# Refining a Minibinder Against an ACT Domain-Containing Protein

The target is an ACT domain-containing protein from Peptoclostridium, and the binder is a minibinder of 92 residues.

Target sequence: MERMLSLKVESGMETLLRVVGVLRRKEFDIKNLQMDFSQCGGSSLLITLNDSEKQGLKQAIKQMEKLVDVYEITEFKGEN

Starting binder sequence: GKDVVEGIVDGGDGVTLSPDFDPDEFLGIELEEDEDDPGTQRIVISLEDDDDPDGIAIIIEVDKDLLENNNYRLVISNDDGKITVNFTILEQ

Here is the predicted structure of the unmutated complex.
Amino acid sequence: MERMLSLKVESGMETLLRVVGVLRRKEFDIKNLQMDFSQCGGSSLLITLNDSEKQGLKQAIKQMEKLVDVYEITEFKGEN
Amino acid sequence: GKDVVEGIVDGGDGVTLSPDFDPDEFLGIELEEDEDDPGTQRIVISLEDDDDPDGIAIIIEVDKDLLENNNYRLVISNDDGKITVNFTILEQ
Repeated sequence: MERMLSLKVESGMETLLRVVGVLRRKEFDIKNLQMDFSQCGGSSLLITLNDSEKQGLKQAIKQMEKLVDVYEITEFKGEN
Repeated sequence: GKDVVEGIVDGGDGVTLSPDFDPDEFLGIELEEDEDDPGTQRIVISLEDDDDPDGIAIIIEVDKDLLENNNYRLVISNDDGKITVNFTILEQ
């Protein structure tokens, strides 16, 4: 059972670095990351985490929501 | 020594890079300037300690003009310990 995060971000690579930094600092294991960088609108970031039972994801989401360029985070669960 | 896997996005569609062996589970991403080629952006994906050169670094070199004028996509996958990095220019 994988947990997934979908983020809408305003800018590009620096925001990606900060999001990854939050997850790494909290020791979440990233299985897959896809970021689409858009010049004409918000970029999108999809992250798949291996850690189906690891505590603290809600706290990580709250921390990421405080980042200047992150304006929408959706958590959902993958199949399994 | 340390392993570096490097790819250059030189006007093409992009690169796909993977190390020959399975690194640890850590992922770090950094942006570096190439002092010898200031028109190039280096995207550095560290698979171990990013402050220690004794790891695996996947480095994508891409023209800053391509990044400023195009959409693009970065994909990092860890499939059963095999890490693959794909970078694609989505030109239009």

Every structure and every binding outcome below was computed from models, not measured, and should be read as a prediction.

## Leu74→His + Asn78→Gln

Given Leu74→His + Asn78→Gln, the model would expect binding that is greatly diminished, so the working design stayed as it was. Both residues sit on the binder's strand 6, which pairs with a target strand. His74 kept the backbone pairing with the target's Met35, and Gln78 kept that with Lys31, but the packing of residue 78 on Lys31 was lost. One inference is that histidine, more polar than leucine, suits the nonpolar side chains near position 74 less well.

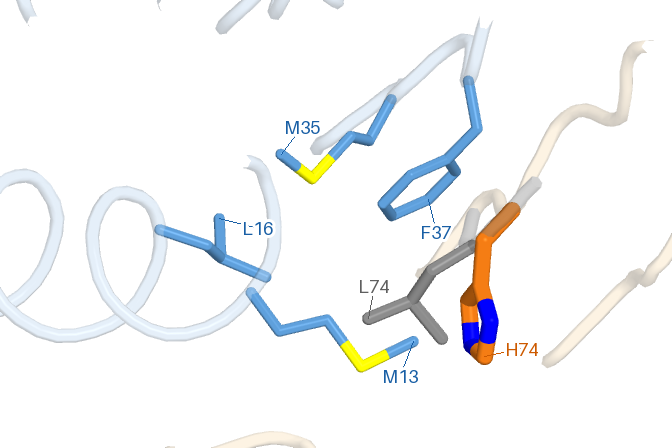
Leu74→His, with the old side chain in gray, the new one in orange and the target's Met13, Leu16, Met35 and Phe37 in blue. The close-ups each come from a single predicted structure, whose polar contacts are dashed; the description keeps to bonds found in a majority of the models.

## Tyr72→Leu + Ile76→Asn

Computed Tyr72→Leu + Ile76→Asn against the working design; the predicted outcome was strongly negative for binding, and neither substitution was kept. Tyr72 had paired through its backbone with the target's Phe37 and packed on that residue's ring, while Ile76 had paired with Leu33. The model found no reliable placement for the variant, so its contacts cannot be compared. Losing an aromatic ring and gaining a polar side chain may both have hurt; the round does not separate them.

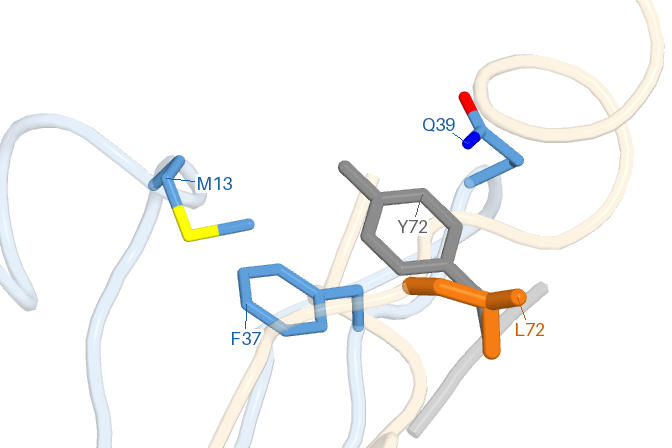
Tyr72→Leu, laid onto the earlier design's pose, near the target's Met13, Phe37 and Gln39.

## Ile29→Leu + Asp50→Trp

The modelled complex between the target and the Ile29→Leu + Asp50→Trp variant binds about as tightly as the working design, which was left unchanged. Ile29, on strand 3, packs on Leu16 and Leu17 of a target helix, and Leu29 did the same. The likely reason is that the two side chains are equally nonpolar and similar in size. Residue 50, in a loop, had no lasting contact with the target before or after.

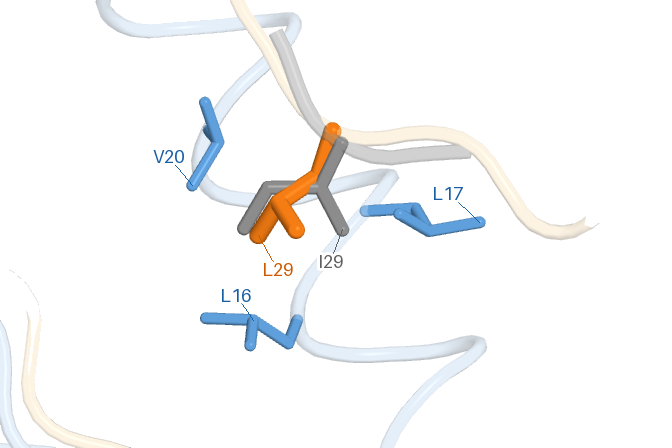
Ile29→Leu beside the target's Leu16, Leu17 and Val20.

## Glu30→Gln + Glu48→Val

Given Glu30→Gln + Glu48→Val, the model would expect binding that is diminished, and the working design was retained. Glu30 had only grazed the target's Leu17, and Glu48 its Arg24; both faint contacts disappeared. Each substitution removed a negative charge, and the loss of Glu48's charge near a positive arginine is a plausible, unproven cause.

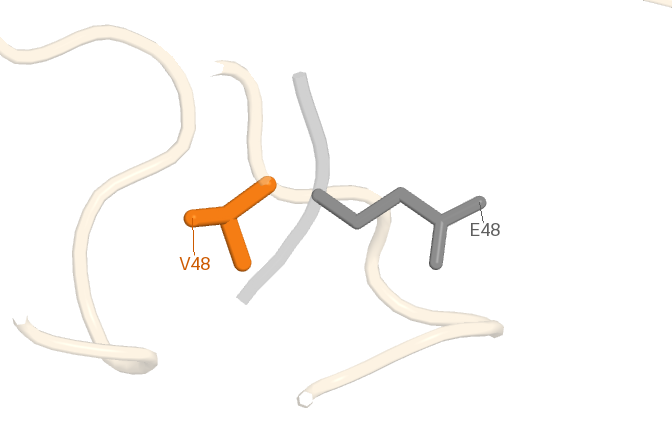
Glu48→Val, with no target residue close enough to be drawn.

## Glu25→Arg + Tyr72→Ile

Computed Glu25→Arg + Tyr72→Ile against the working design; the predicted outcome was strongly negative for binding, and both were set aside. Residue 25, on strand 3, had no steady contact with the target in either version. Ile72 still paired with Phe37 and packed on it, and the binder's Leu74 even gained packing on Met13. The listed contacts therefore do not explain so large a drop, though the loss of tyrosine's aromatic ring may contribute.

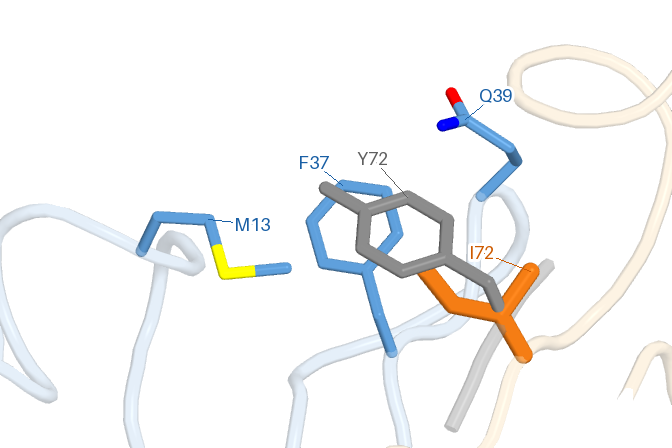
Tyr72→Ile near the target's Met13, Phe37 and Gln39.

## Arg73→His + Ile76→Val

The modelled complex between the target and the Arg73→His + Ile76→Val variant binds about as tightly as the working design, which did not change. Arg73 had packed on the target's Gln34 and formed a salt bridge with Asp36; His73 kept the packing and made a hydrogen bond to Asp36 instead. Val76 kept the backbone pairing with Leu33. Presumably the preserved polar link to Asp36, and a swap between two nonpolar side chains, left little to lose.

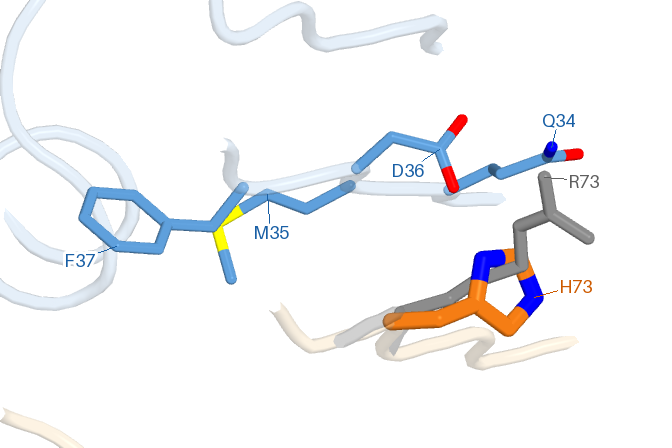
Arg73→His near the target's Gln34, Met35, Asp36 and Phe37.

## Leu67→Phe + Tyr72→His

Given Leu67→Phe + Tyr72→His, the model would expect binding that is diminished, and neither substitution was carried forward. Phe67, on the binder's helix, kept its backbone hydrogen bond to the target's Gln39, and His72 kept both its pairing with Phe37 and its packing there. The contacts alone do not account for the result. Histidine is aromatic but smaller and more polar than tyrosine, which may make it a poorer neighbor for Phe37.

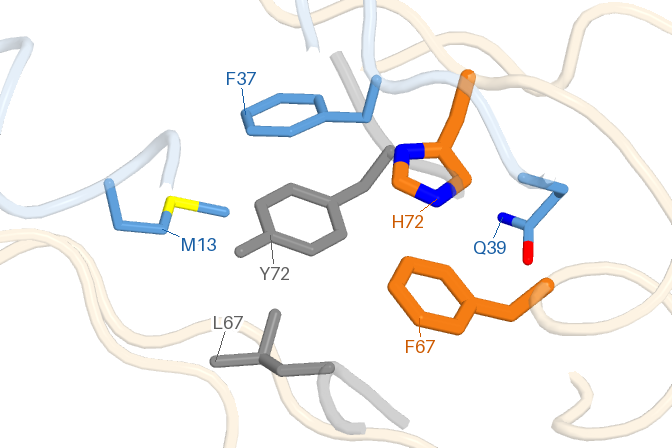
Tyr72→His and Leu67→Phe near the target's Met13, Phe37 and Gln39.

## Glu30→Asn + Tyr72→Phe

Computed Glu30→Asn + Tyr72→Phe against the working design; the predicted outcome was flat for binding, and the working design stood. Phe72 kept the pairing and packing with Phe37 and added contact with the target's Met13. The binder's Leu74 gained packing on Met35, while Ile29 lost its contact with Leu16. Asn30 still only brushed Leu17. Phenylalanine keeps the aromatic ring and drops only the hydroxyl, which probably explains the small effect.

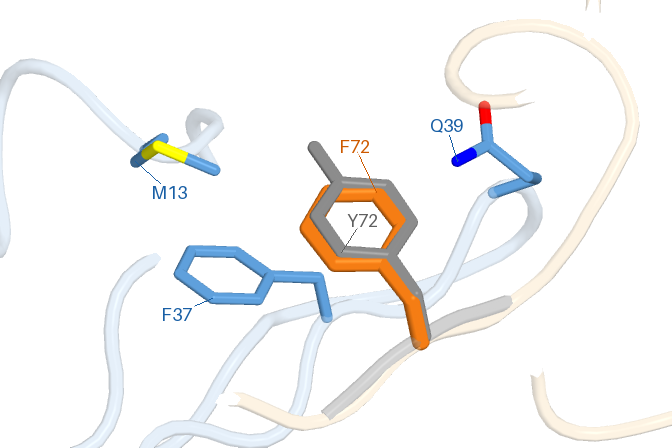
Tyr72→Phe near the target's Met13, Phe37 and Gln39.

## Ile8→Val + Asn71→Asp

The modelled complex between the target and the Ile8→Val + Asn71→Asp variant binds about as tightly as the working design, which was kept. Residue 8 has no steady contact with the target. Asn71, in the loop before strand 6, uses its side chain to hydrogen-bond with the backbone of Gln39; Asp71 did likewise and also packed on Ser38. Both side chains are small and polar, which likely makes them interchangeable here.

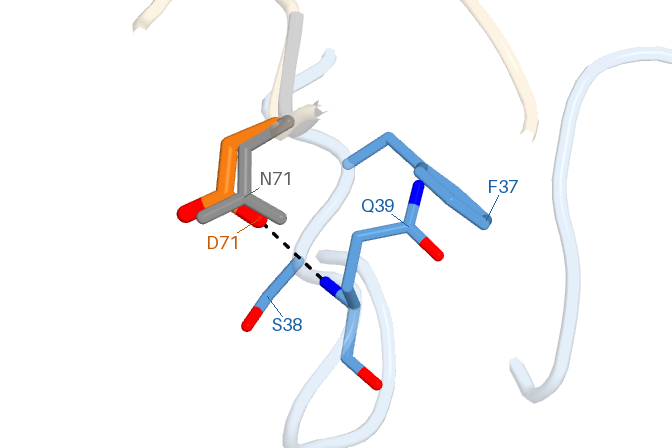
Asn71→Asp near the target's Phe37, Ser38 and Gln39.

## Ile43→Met + Asp50→Leu

Given Ile43→Met + Asp50→Leu, the model would expect binding that is diminished, so the working design was unchanged. Ile43, on strand 4, had packed on the target's Met13, and Met43 lost that contact. Residue 50 again touched nothing steadily, and new packing of the binder's Asn71 on Ser38 did not make up the difference. The lost nonpolar contact at Met13 is the likeliest reason.

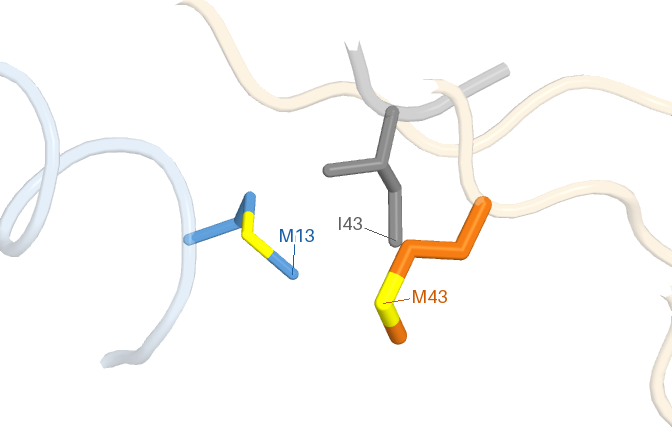
Ile43→Met beside the target's Met13.

## Glu30→Lys + Asn71→Asp

Computed Glu30→Lys + Asn71→Asp against the working design; the predicted outcome was negative for binding, and both were dropped. Asp71 again bonded to the backbone of Gln39 and packed on Ser38. Lys30 lost the faint contact with the target's Leu17. Since Asp71 had appeared in a neutral pair, suspicion falls on Lys30, perhaps because it reverses a charge, but this round does not isolate it.

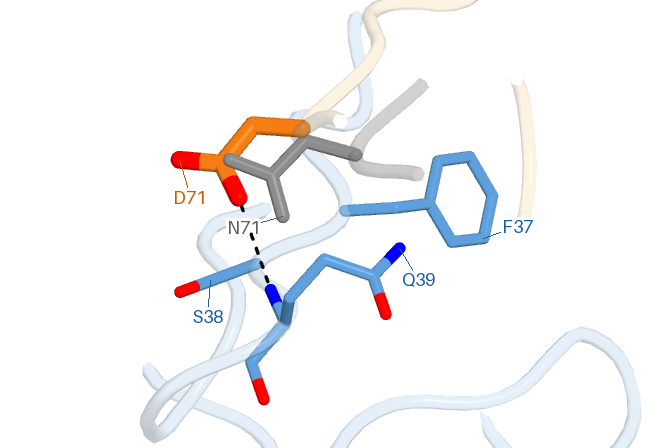
Asn71→Asp near the target's Phe37, Ser38 and Gln39.

## Asn70→Asp + Ser77→Asn

The modelled complex between the target and the Asn70→Asp + Ser77→Asn variant binds more tightly than the working design, and both substitutions were carried forward. Asp70, in the loop, kept its backbone hydrogen bond to the target's Gln39. Asn77, on strand 6, kept a hydrogen bond to Asn32, as Ser77 had. With these contacts unchanged, they do not explain the gain, and credit cannot be divided between the two.

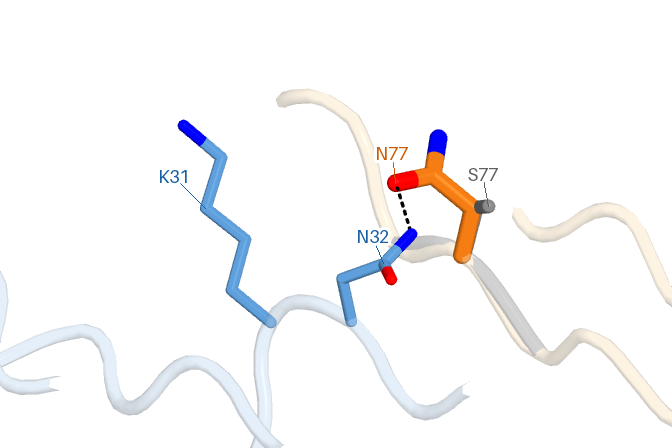
Ser77→Asn near the target's Lys31 and Asn32.

## Glu25→Gln + Val75→Leu

Given Glu25→Gln + Val75→Leu, the model would expect binding that is essentially unaltered, and the new working design held. In it, Glu25 packed on the target's Arg24 and formed a salt bridge with it. Gln25 replaced this with a hydrogen bond and touched Asp29. Leu75 packed on Gln34 as Val75 had. Phe26 lost a backbone hydrogen bond to Arg24 and Asn77 its bond to Asn32, while Asn78 gained a backbone bond to Asn32. These gains and losses may roughly cancel.

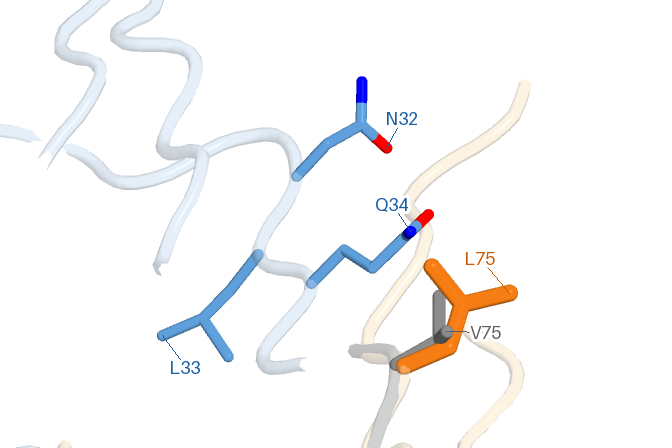
Val75→Leu near the target's Asn32, Leu33 and Gln34.

## Asn71→Val + Tyr72→Phe

Computed Asn71→Val + Tyr72→Phe against the working design; the predicted outcome was negative for binding, and neither was adopted. Val71 still packed on the target's Ser38 but lost the hydrogen bond to the backbone of Gln39, as a nonpolar side chain must. Asp70 lost its bond to Gln39 too. Phe72 kept Phe37 but gave up packing on Met13 and Met35. The lost polar link is a reasonable suspect.

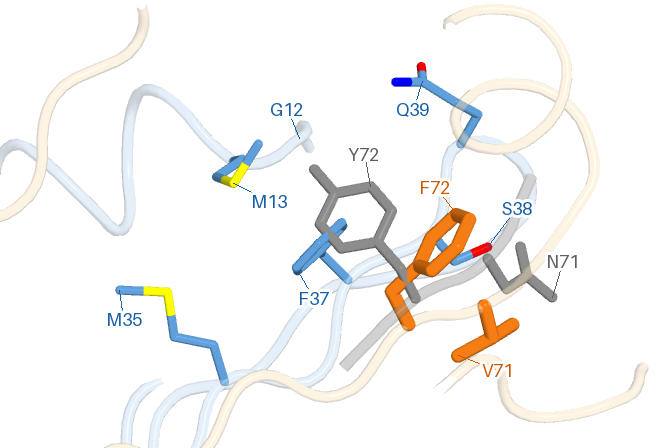
Tyr72→Phe and Asn71→Val near the target's Gly12, Met13, Met35, Phe37, Ser38 and Gln39.

## Asn71→Tyr + Tyr72→Gln

The modelled complex between the target and the Asn71→Tyr + Tyr72→Gln variant binds far less tightly than the working design, which remained in place. Tyr71 packed on the target's Ser38 but no longer bonded to Gln39. Gln72 kept its pairing and packing with Phe37 yet lost Met13 and Met35. A polar, non-aromatic side chain is probably a poor match for those nonpolar neighbors.

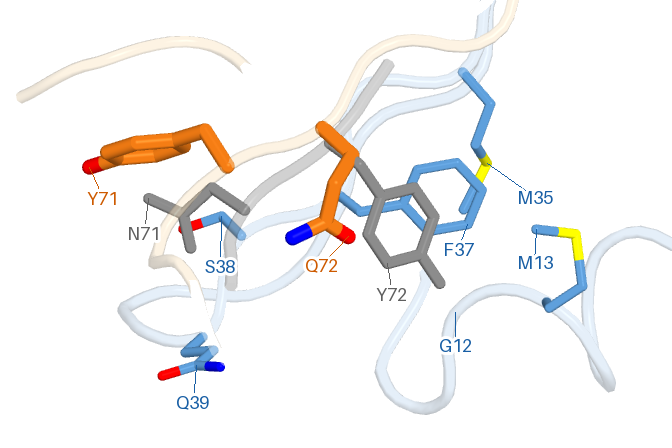
Tyr72→Gln and Asn71→Tyr near the target's Gly12, Met13, Met35, Phe37, Ser38 and Gln39.

## Glu25→Arg + Leu27→Asp

Given Glu25→Arg + Leu27→Asp, the model would expect binding that is improved, and both substitutions joined the working design. Leu27 had merely grazed the target's Arg24; Asp27 formed a salt bridge with it and a backbone hydrogen bond. The binder's Glu48 gained a salt bridge to Arg24 as well. Arg25, by contrast, gave up Glu25's salt bridge and placed like charge near Arg24. The new acidic contacts plausibly outweigh that cost, but the pair was tested only together.

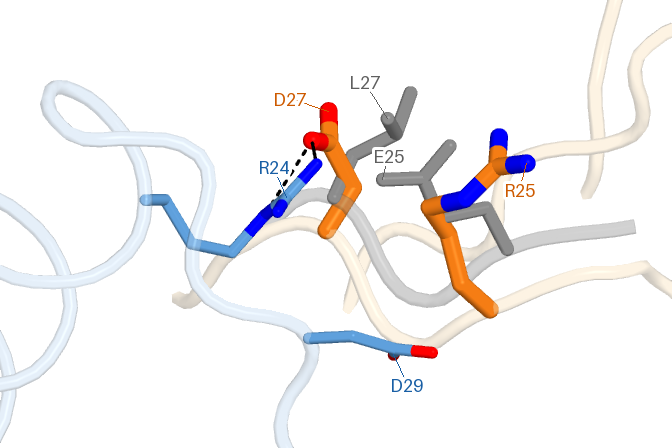
Glu25→Arg and Leu27→Asp near the target's Arg24 and Asp29.

## Phe26→Tyr + Gly28→Leu

Computed Phe26→Tyr + Gly28→Leu against the working design; the predicted outcome was strongly negative for binding, and both were rejected. Phe26 had packed on the target's Val20 and Ile30, and Gly28 had lightly touched Val20; neither replacement held a steady contact. Leu31's packing on Leu17, Glu48's salt bridge with Arg24 and Asn78's packing on Lys31 also went. The added bulk at glycine may have disturbed the fit, though the hydroxyl at residue 26 could share the blame.

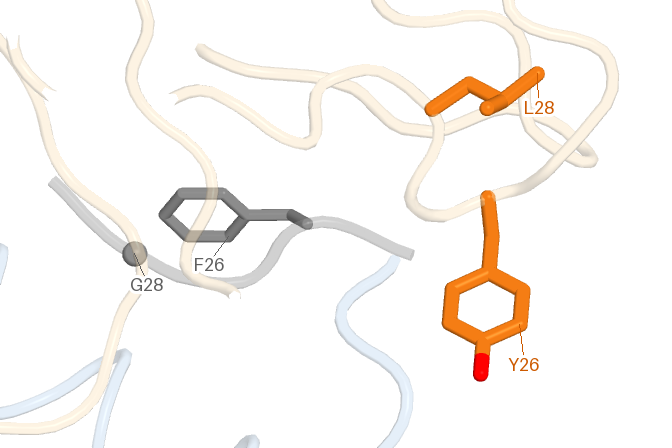
Phe26→Tyr and Gly28→Leu, with the old binder laid onto the new pose and no target residue close enough to be drawn.

## Leu74→Met + Phe87→Ala

The modelled complex between the target and the Leu74→Met + Phe87→Ala variant binds far less tightly than the working design, which was not altered. Leu74 had packed on the target's Met13 and paired with Met35, while Phe87, on strand 7, had only a slight contact with Met13. The variant's placement was too uncertain to compare contacts. Shrinking Phe87 to alanine removes much nonpolar bulk, one possible cause.

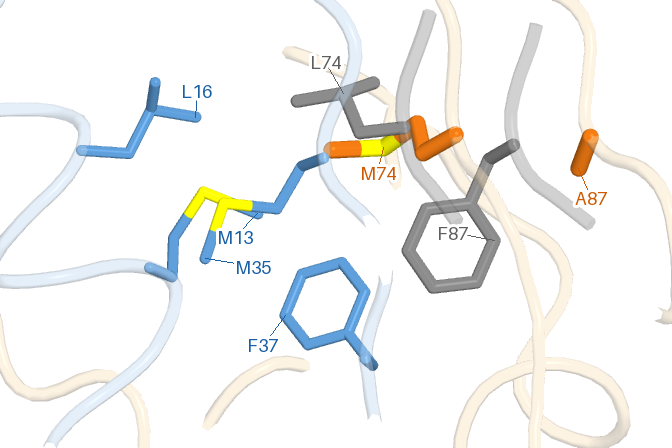
Leu74→Met and Phe87→Ala near the target's Met13, Leu16, Met35 and Phe37.

## The final design

The best design overall is the starting binder with Asn70→Asp + Ser77→Asn and Glu25→Arg + Leu27→Asp. It is predicted to bind better than the start.

Final binder sequence: GKDVVEGIVDGGDGVTLSPDFDPDRFDGIELEEDEDDPGTQRIVISLEDDDDPDGIAIIIEVDKDLLENDNYRLVINNDDGKITVNFTILEQ

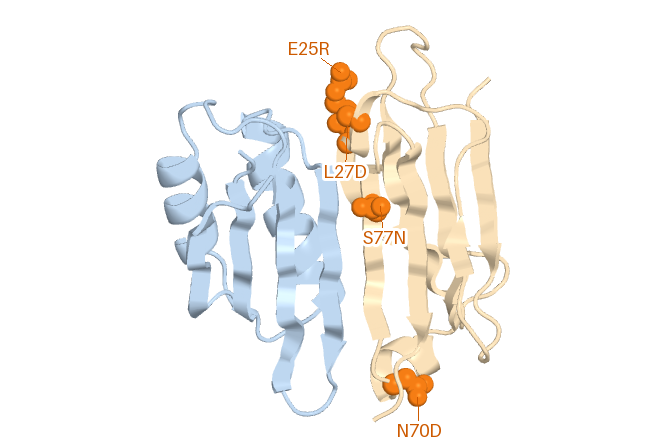
The whole final complex, with the target in pale blue, the binder in pale orange and the side chains that differ from the start as orange spheres.

## What this target wants from a binder

The predictions favor a binder strand, residues 72 to 78, paired with the target's strand from Lys31 to Phe37. Position 72 wants a large aromatic: tyrosine served best, phenylalanine was neutral in one pair and part of a weaker one, and leucine, isoleucine, histidine and glutamine appeared only in losing pairs. Leucine is the safe choice at 74, since histidine and methionine both came with large losses. Position 76 tolerated valine, while asparagine fell in a losing pair.

Against the target's helix, nonpolar side chains are favored: isoleucine or leucine at 29, isoleucine at 43 and phenylalanine at 26, with glycine kept at 28. Near Arg24, acidic residues at 27 and 48 look favorable. Position 25 is less clear, as arginine appeared in both a winning and a losing pair. At 71, a small polar side chain that can reach the backbone of Gln39 is preferred, with asparagine and aspartate both acceptable. At 73, arginine or histidine can engage Asp36.

What to avoid, on these predictions, is polar replacement of the nonpolar contacts, bulk at position 28, and lysine at position 30. Most of these lessons rest on paired substitutions, so they are best held as leads for single-substitution tests.